# Varying a nanobody against a DUF6036 nucleotidyltransferase

The target is a DUF6036 family nucleotidyltransferase from Jatrophihabitans sp.

Target sequence: MNRADLLHSIRAACDVAEVDEVLVLGSQAILATRPEDELPDQATRSREADIAAWHDPDEALSHRLSGVLGEDSAFDHINGYYVDGVSVSTALLPLHWQQRAIRLESYSVVGQQTVVGVCPEAGDLCVSKLCALREKDLDFVSALLRAGIVDRETLRDRLDTVPGLDPLALTRAQAWLSSFRDAGDGPL

Starting nanobody, numbered sequentially: QVQLAESGGGLVQPGGSLRLSCSASGGISSIYEEGWYRQAPGKQRELVASIEYGAVDVTNYADSVKGRFTISRDNVEKRVYLEMNNLKPEDTAVYYCNARTFLRDYWGQGTQVTVSS

Here is the predicted structure of the unmutated complex.
Amino acid sequence: MNRADLLHSIRAACDVAEVDEVLVLGSQAILATRPEDELPDQATRSREADIAAWHDPDEALSHRLSGVLGEDSAFDHINGYYVDGVSVSTALLPLHWQQRAIRLESYSVVGQQTVVGVCPEAGDLCVSKLCALREKDLDFVSALLRAGIVDRETLRDRLDTVPGLDPLALTRAQAWLSSFRDAGDGPL
Amino acid sequence: QVQLAESGGGLVQPGGSLRLSCSASGGISSIYEEGWYRQAPGKQRELVASIEYGAVDVTNYADSVKGRFTISRDNVEKRVYLEMNNLKPEDTAVYYCNARTFLRDYWGQGTQVTVSS
């Protein structure tokens, strides 16, 4: 996915959900921090934009987004990328991430309004993936660390600020982050 | 697009209690933070308490109100409350509800709280 694809996904999500602001919570939020030509391939290979609203307690908006714009939808077949509607509860983020967040603004002709996709800053996005600790999440974080887009000290400091992170998950994320340098003996 | 309405202000004696309420309507799905600010005559508006929304809500308090005031949220009723206990004369102010989105902030009209012996 490139930045233009993400902007299109944000406009489409806002139009379908009838809102002017959405969260981008998946790997493609990195496109707000860097354009695709400044990112490692592993950071931009997803075709999925994970999009949430702040208030969606019955998940009605997320289900609508996935139903209309999701994988195998007409939107996906036309564009080659798609939206997955998610809940804000699916991503644990560092304290004050909102103040660091990057706003992708555009004008929706269909909705006749300015819309914004709110993207976690690169460090906060990486921390959210460390909280999940899936293999693909760790591959993403590793690629950004090696590219120098985020640094280990920033990730360590922010990881300690994540509200509601299970202590065992925190310990596992800290252990992985500490061992990253020991496993990578070559230059970064 | 977001509309805020405060209630619960009034006159109370020192040591008394009040509960402020703020209802939000309109495009509330974009609100990521709500809070209470106050402004006394001749003073600048100051934060009293706030809730940042996320996977876990995060509350913040001004030092002058910690242990006396409690902010809370009711998602079903779309309301934010400020429980004010052990009120002091220096708590006398107009209290404003605030809601924040990434495009803009919204403010209520304010409710007067007067603490007087």

Every structure and outcome here is a computer prediction, untested by experiment.

## 1. I31Y and F102Y

Q: The binder's Ile31 (CDR1) grazes target Trp54 and His55. Its Phe102 (CDR3) packs against target Trp54, Gln98, Ala101, Arg103 and Val118. Is I31Y with F102Y a gain, a loss or neutral for binding?

A: A predicted gain. Tyr31 hydrogen-bonds to target His55 through backbone. Tyr102 keeps most of the ring packing and adds a hydrogen bond to the target's Gln98 backbone. Its hydroxyl plausibly anchors the ring, though either change could be responsible. This variant becomes the reference, the design to beat.

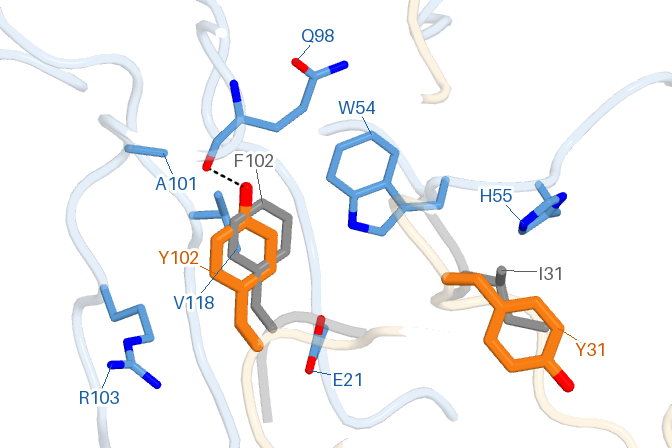
I31Y and F102Y near target Trp54, His55 and Gln98, with old side chains gray, new ones orange and target residues blue. Only one of the repeated predictions is pictured each time, with dashes for its possible hydrogen bonds; only those that persist from model to model count as bonds in the text.

## 2. S30A and V58F

Q: Binder Ser30 (CDR1) brushes target Val19, Asp20, Glu21, Trp54 and His55, while Val58 (CDR2) rests on target Leu95 and Pro163. How is binding affected by S30A with V58F?

A: Very negatively, in the prediction, with no reliable binding arrangement. Alanine lacks serine's hydroxyl, and phenylalanine may be too bulky for valine's hydrophobic patch.

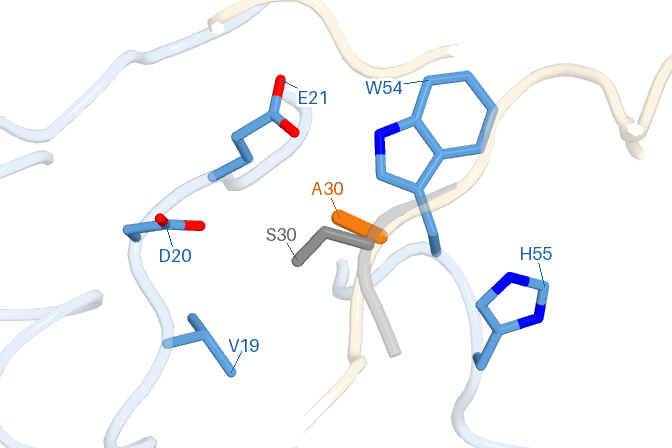
S30A beside target Asp20, Glu21 and His55.

## 3. S30G and E52N

Q: Besides the lightly touching Ser30, the binder has Glu52 (CDR2), which hydrogen-bonds to target His96 and Gln99. S30G with E52N: good idea or bad idea?

A: Bad idea; predicted binding drops sharply, and the complex becomes uncertain. Asparagine is shorter and uncharged, so it may miss glutamate's partners, while glycine could loosen CDR1.

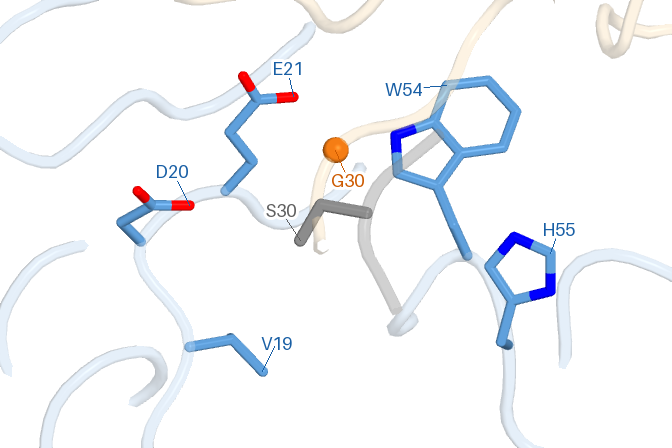
S30G on the reference pose, near target Glu21 and Trp54.

## 4. S30N and Y31I

Q: Binder Ser30 sits beside Tyr31, which has a backbone hydrogen bond with target His55. Is binding lower or higher after S30N with Y31I?

A: Much lower, as modelled, with no dependable placement. Isoleucine was compatible with docking in the starting design, which casts some suspicion on asparagine, though neither change is isolated.

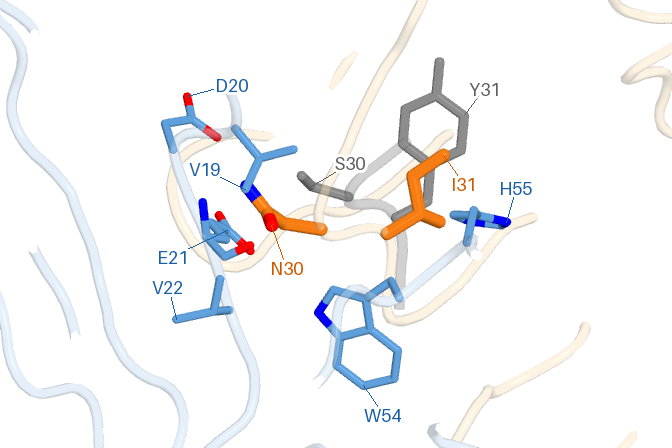
S30N and Y31I on the reference pose, near target Glu21, Trp54 and His55.

## 5. G54E and T101S

Q: Binder Gly54 (CDR2) skims target Val88 and Gln98, and Thr101 (CDR3) hydrogen-bonds to target Glu21. How would G54E with T101S change the interaction?

A: It is predicted to weaken it greatly, leaving no convincing complex. Serine keeps threonine's hydroxyl, so the likelier trouble is glutamate bringing bulk and charge into largely hydrophobic surroundings.

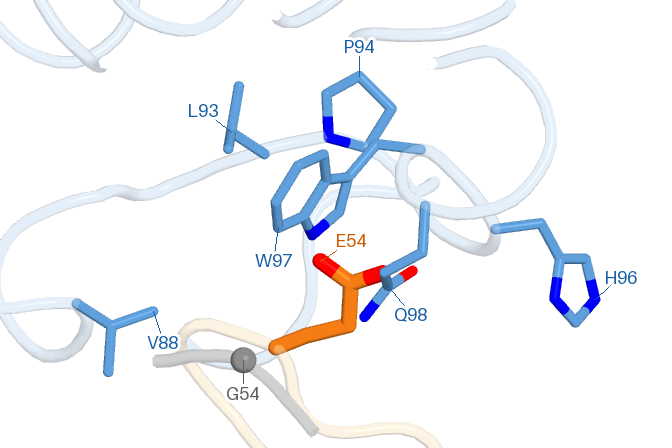
G54E on the reference pose, near target Val88, Leu93 and Trp97.

## 6. Y102L and L103I

Q: Binder Tyr102 lies against target Trp54, Arg103 and Val118, and Leu103 against target Asp20, Glu21 and Val116. Both form backbone hydrogen bonds with Glu21. Would the nanobody bind better or worse after Y102L with L103I?

A: Far worse, computationally; it finds no clear position. Leucine cannot reproduce a flat ring and its hydroxyl, and isoleucine's branch near the backbone may disturb those hydrogen bonds.

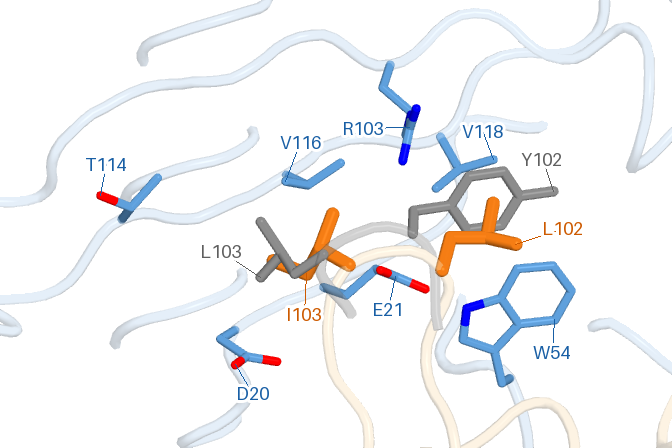
Y102L and L103I near target Glu21, Trp54 and Val116.

## 7. Y53F and Y102L

Q: Binder Tyr53 (CDR2) packs on target Trp54 and His55, with a backbone hydrogen bond to Gln98. Tyr102 also contacts Trp54 and Gln98. Is Y53F with Y102L a gain, a loss or neutral?

A: A large predicted loss, without a trustworthy pose. Phenylalanine preserves the ring at 53, so the repeated loss of the ring at 102 is the stronger suspect.

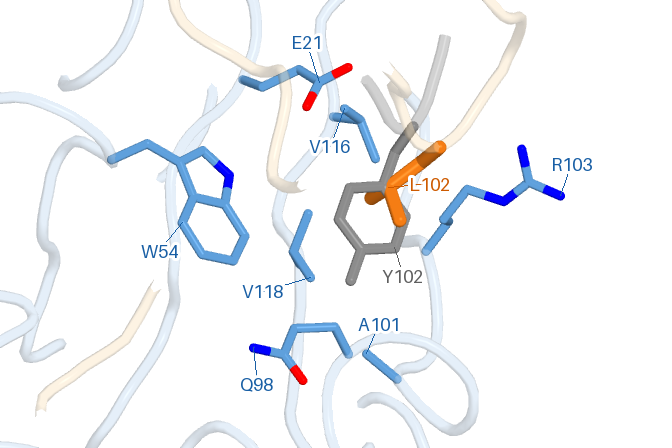
Y102L on the reference pose, among target Trp54, Arg103 and Val118.

## 8. Y102F and D105E

Q: Binder Tyr102 hydrogen-bonds to the target's Gln98 backbone, whereas Asp105 (CDR3) has no lasting target contact. How is binding affected by Y102F with D105E?

A: Negatively, according to the prediction. Phe102 keeps the packing but loses that bond, and Glu105 makes no steady contact either. Binder Thr101 also loses its bond to target Glu21. This supports a role for tyrosine's hydroxyl, although D105E could act indirectly.

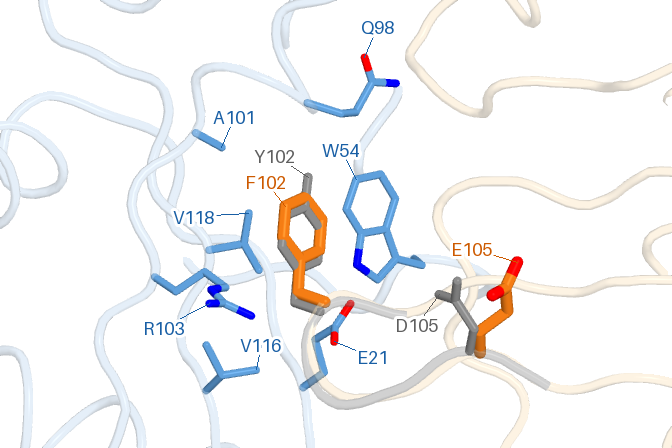
Y102F and D105E, shown with target Glu21, Trp54 and Gln98.

## 9. G54W and A55L

Q: Binder Gly54 hardly touches target Val88 and Gln98, and Ala55 (CDR2) leans on target Ser89. G54W with A55L: good idea or bad idea?

A: Bad idea; expected binding falls steeply, and docking becomes unreliable. Large side chains at neighboring positions probably overfill the space around this loop.

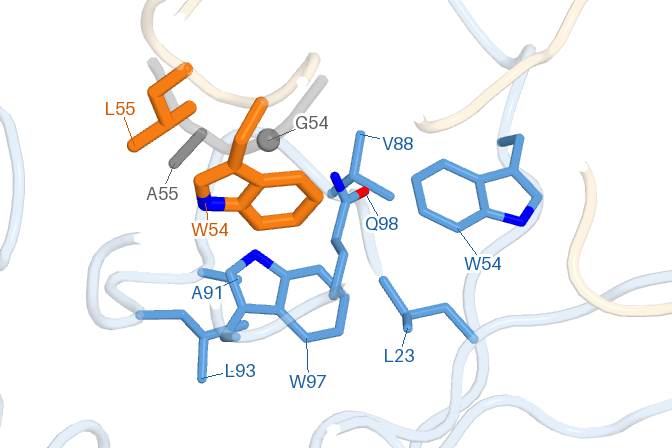
G54W and A55L near target Val88, Leu93 and Trp97.

## 10. S30G and V56N

Q: Binder Ser30 lies lightly against the target near Glu21, and Val56 (CDR2) packs on target Pro163. Is binding lower or higher after S30G with V56N?

A: Predicted to be far lower, with no settled pose. A polar amide is a poor partner for proline's hydrocarbon ring, and losing serine may matter too.

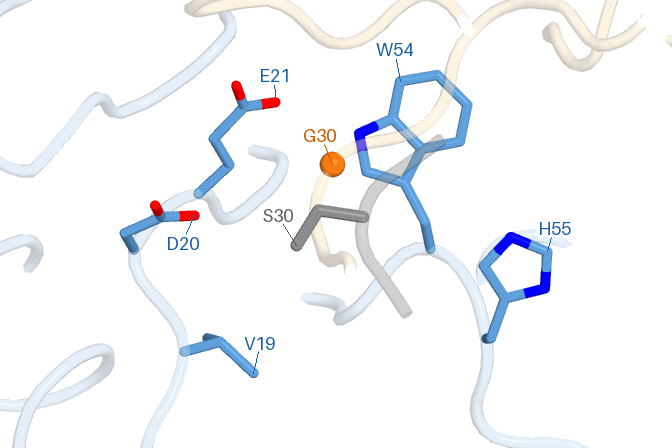
S30G on the reference pose, beside target Asp20, Glu21 and His55.

## 11. S30G and A55V

Q: Binder Ser30 makes only glancing contacts, while Ala55 sits against target Ser89. How would S30G with A55V change the interaction?

A: It would weaken it severely in the model, which cannot place the binder with confidence. Even valine may crowd alanine's spot, but every variant containing S30G has fared badly, so the cause is unclear.

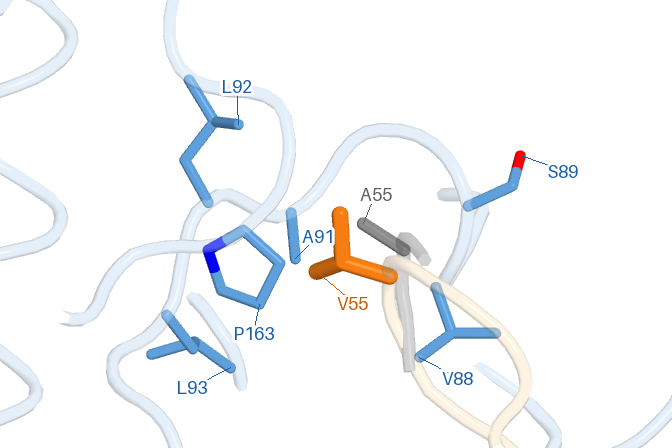
A55V near target Ser89, Leu92 and Pro163.

## 12. S30I and V56F

Q: Binder Ser30 borders target Glu21 and His55, and Val56 meets target Pro163. Would the nanobody bind better or worse after S30I with V56F?

A: Much worse, the prediction suggests, with no credible pose. Phenylalanine may be oversized at 56. Smaller and larger replacements for Ser30 have all accompanied losses, something its sparse contacts don't explain.

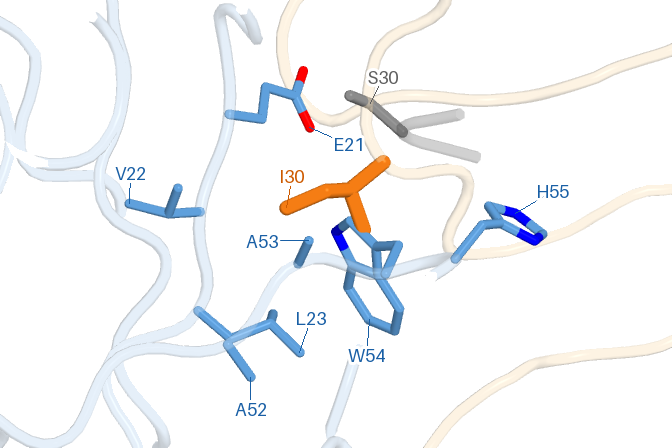
S30I on the reference pose, near target Glu21, Trp54 and His55.

## 13. Y53T and A55L

Q: Binder Tyr53 covers target Trp54 and His55, and Ala55 touches target Ser89. Is Y53T with A55L a gain, a loss or neutral?

A: A heavy computed loss, leaving the binder's position in doubt. Threonine probably gives up the aromatic packing, while leucine again adds bulk where room seems scarce.

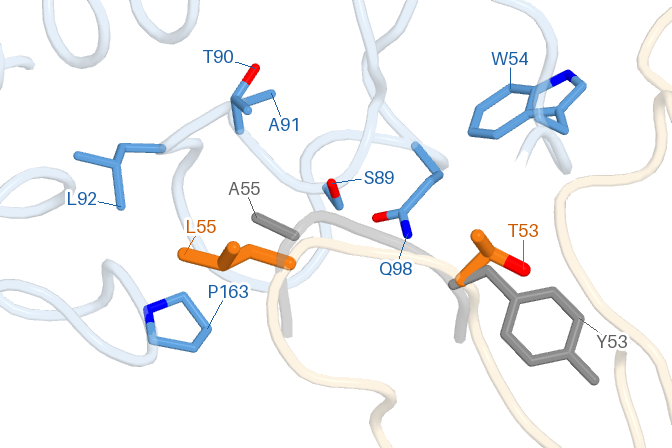
Y53T and A55L near target Trp54, Ser89 and Leu92.

## 14. Y31R and G54L

Q: Binder Tyr31 has its backbone bond with target His55, and Gly54 just reaches target Val88 and Gln98. How is binding affected by Y31R with G54L?

A: Very negatively, as predicted, although the binder still docks. Leu54 packs against target Ala91, Leu93 and Trp97, and new hydrogen bonds form nearby and in CDR1. But Arg31 only grazes target Trp54, and binder Glu52 loses its bonds to target His96 and Gln99. Leucine may gain its packing by displacing the loop.

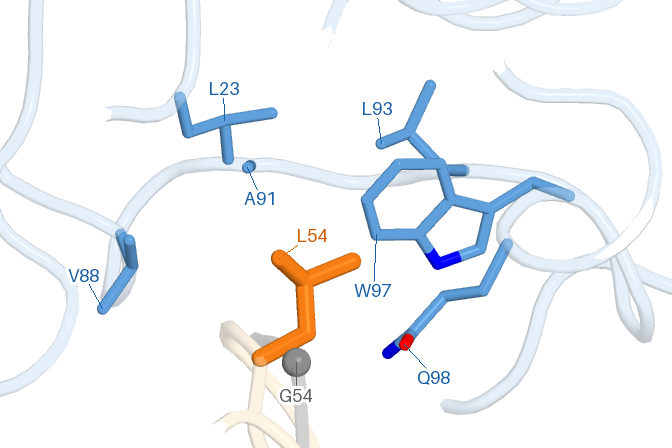
G54L among target Ala91, Leu93 and Trp97.

## 15. G54S and T101R

Q: Binder Gly54 makes faint contact with target Val88 and Gln98, and Thr101 hydrogen-bonds to target Glu21. G54S with T101R: good idea or bad idea?

A: Good idea; predicted affinity rises. Ser54 hydrogen-bonds to target Trp97, while Arg101 forms a salt bridge with target Asp20 and packs on Glu21. Serine seems small enough to fit, and arginine complements the acidic patch, though their contributions cannot be separated. This variant becomes the reference.

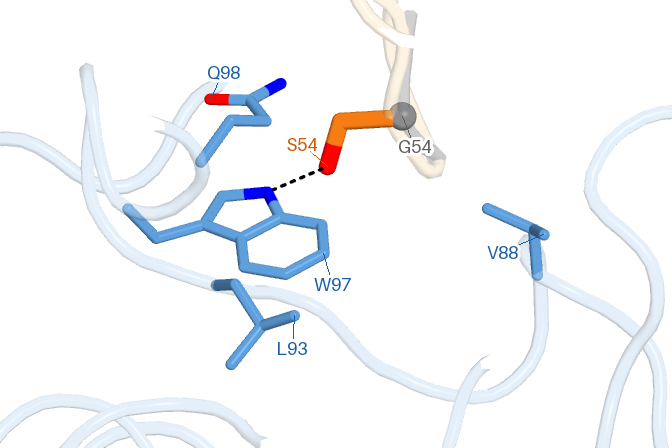
G54S near target Val88, Trp97 and Gln98.

## What this target wants

The best design carries I31Y, G54S, T101R and F102Y. It is predicted to bind far better than the start, with moderate confidence in the interface.

Final sequence: QVQLAESGGGLVQPGGSLRLSCSASGGISSYYEEGWYRQAPGKQRELVASIEYSAVDVTNYADSVKGRFTISRDNVEKRVYLEMNNLKPEDTAVYYCNARRYLRDYWGQGTQVTVSS

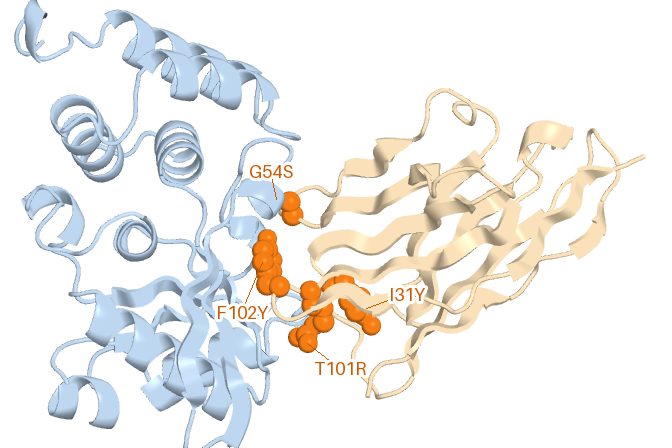
The final complex, with the target pale blue, the binder pale orange and changed side chains as orange spheres.

In CDR3, the predictions favor a positive charge at 101 facing target Asp20, tyrosine at 102 packing on target Trp54 and bonding to Gln98, and leucine at 103 against target Val116.

In CDR2, they favor glutamate at 52 for target His96, tyrosine at 53, a small polar serine at 54 for target Trp97, and alanine at 55. Compact valines at 56 and 58 suit target Pro163. In CDR1, they favor Ser30 and Tyr31, with Tyr32 resting on target Trp54 and Gln98.

They disfavor bulk at binder positions 54, 55, 56 and 58, removing the ring at 102, and replacing Ser30. Since every change came paired with another, each single-position preference remains an inference.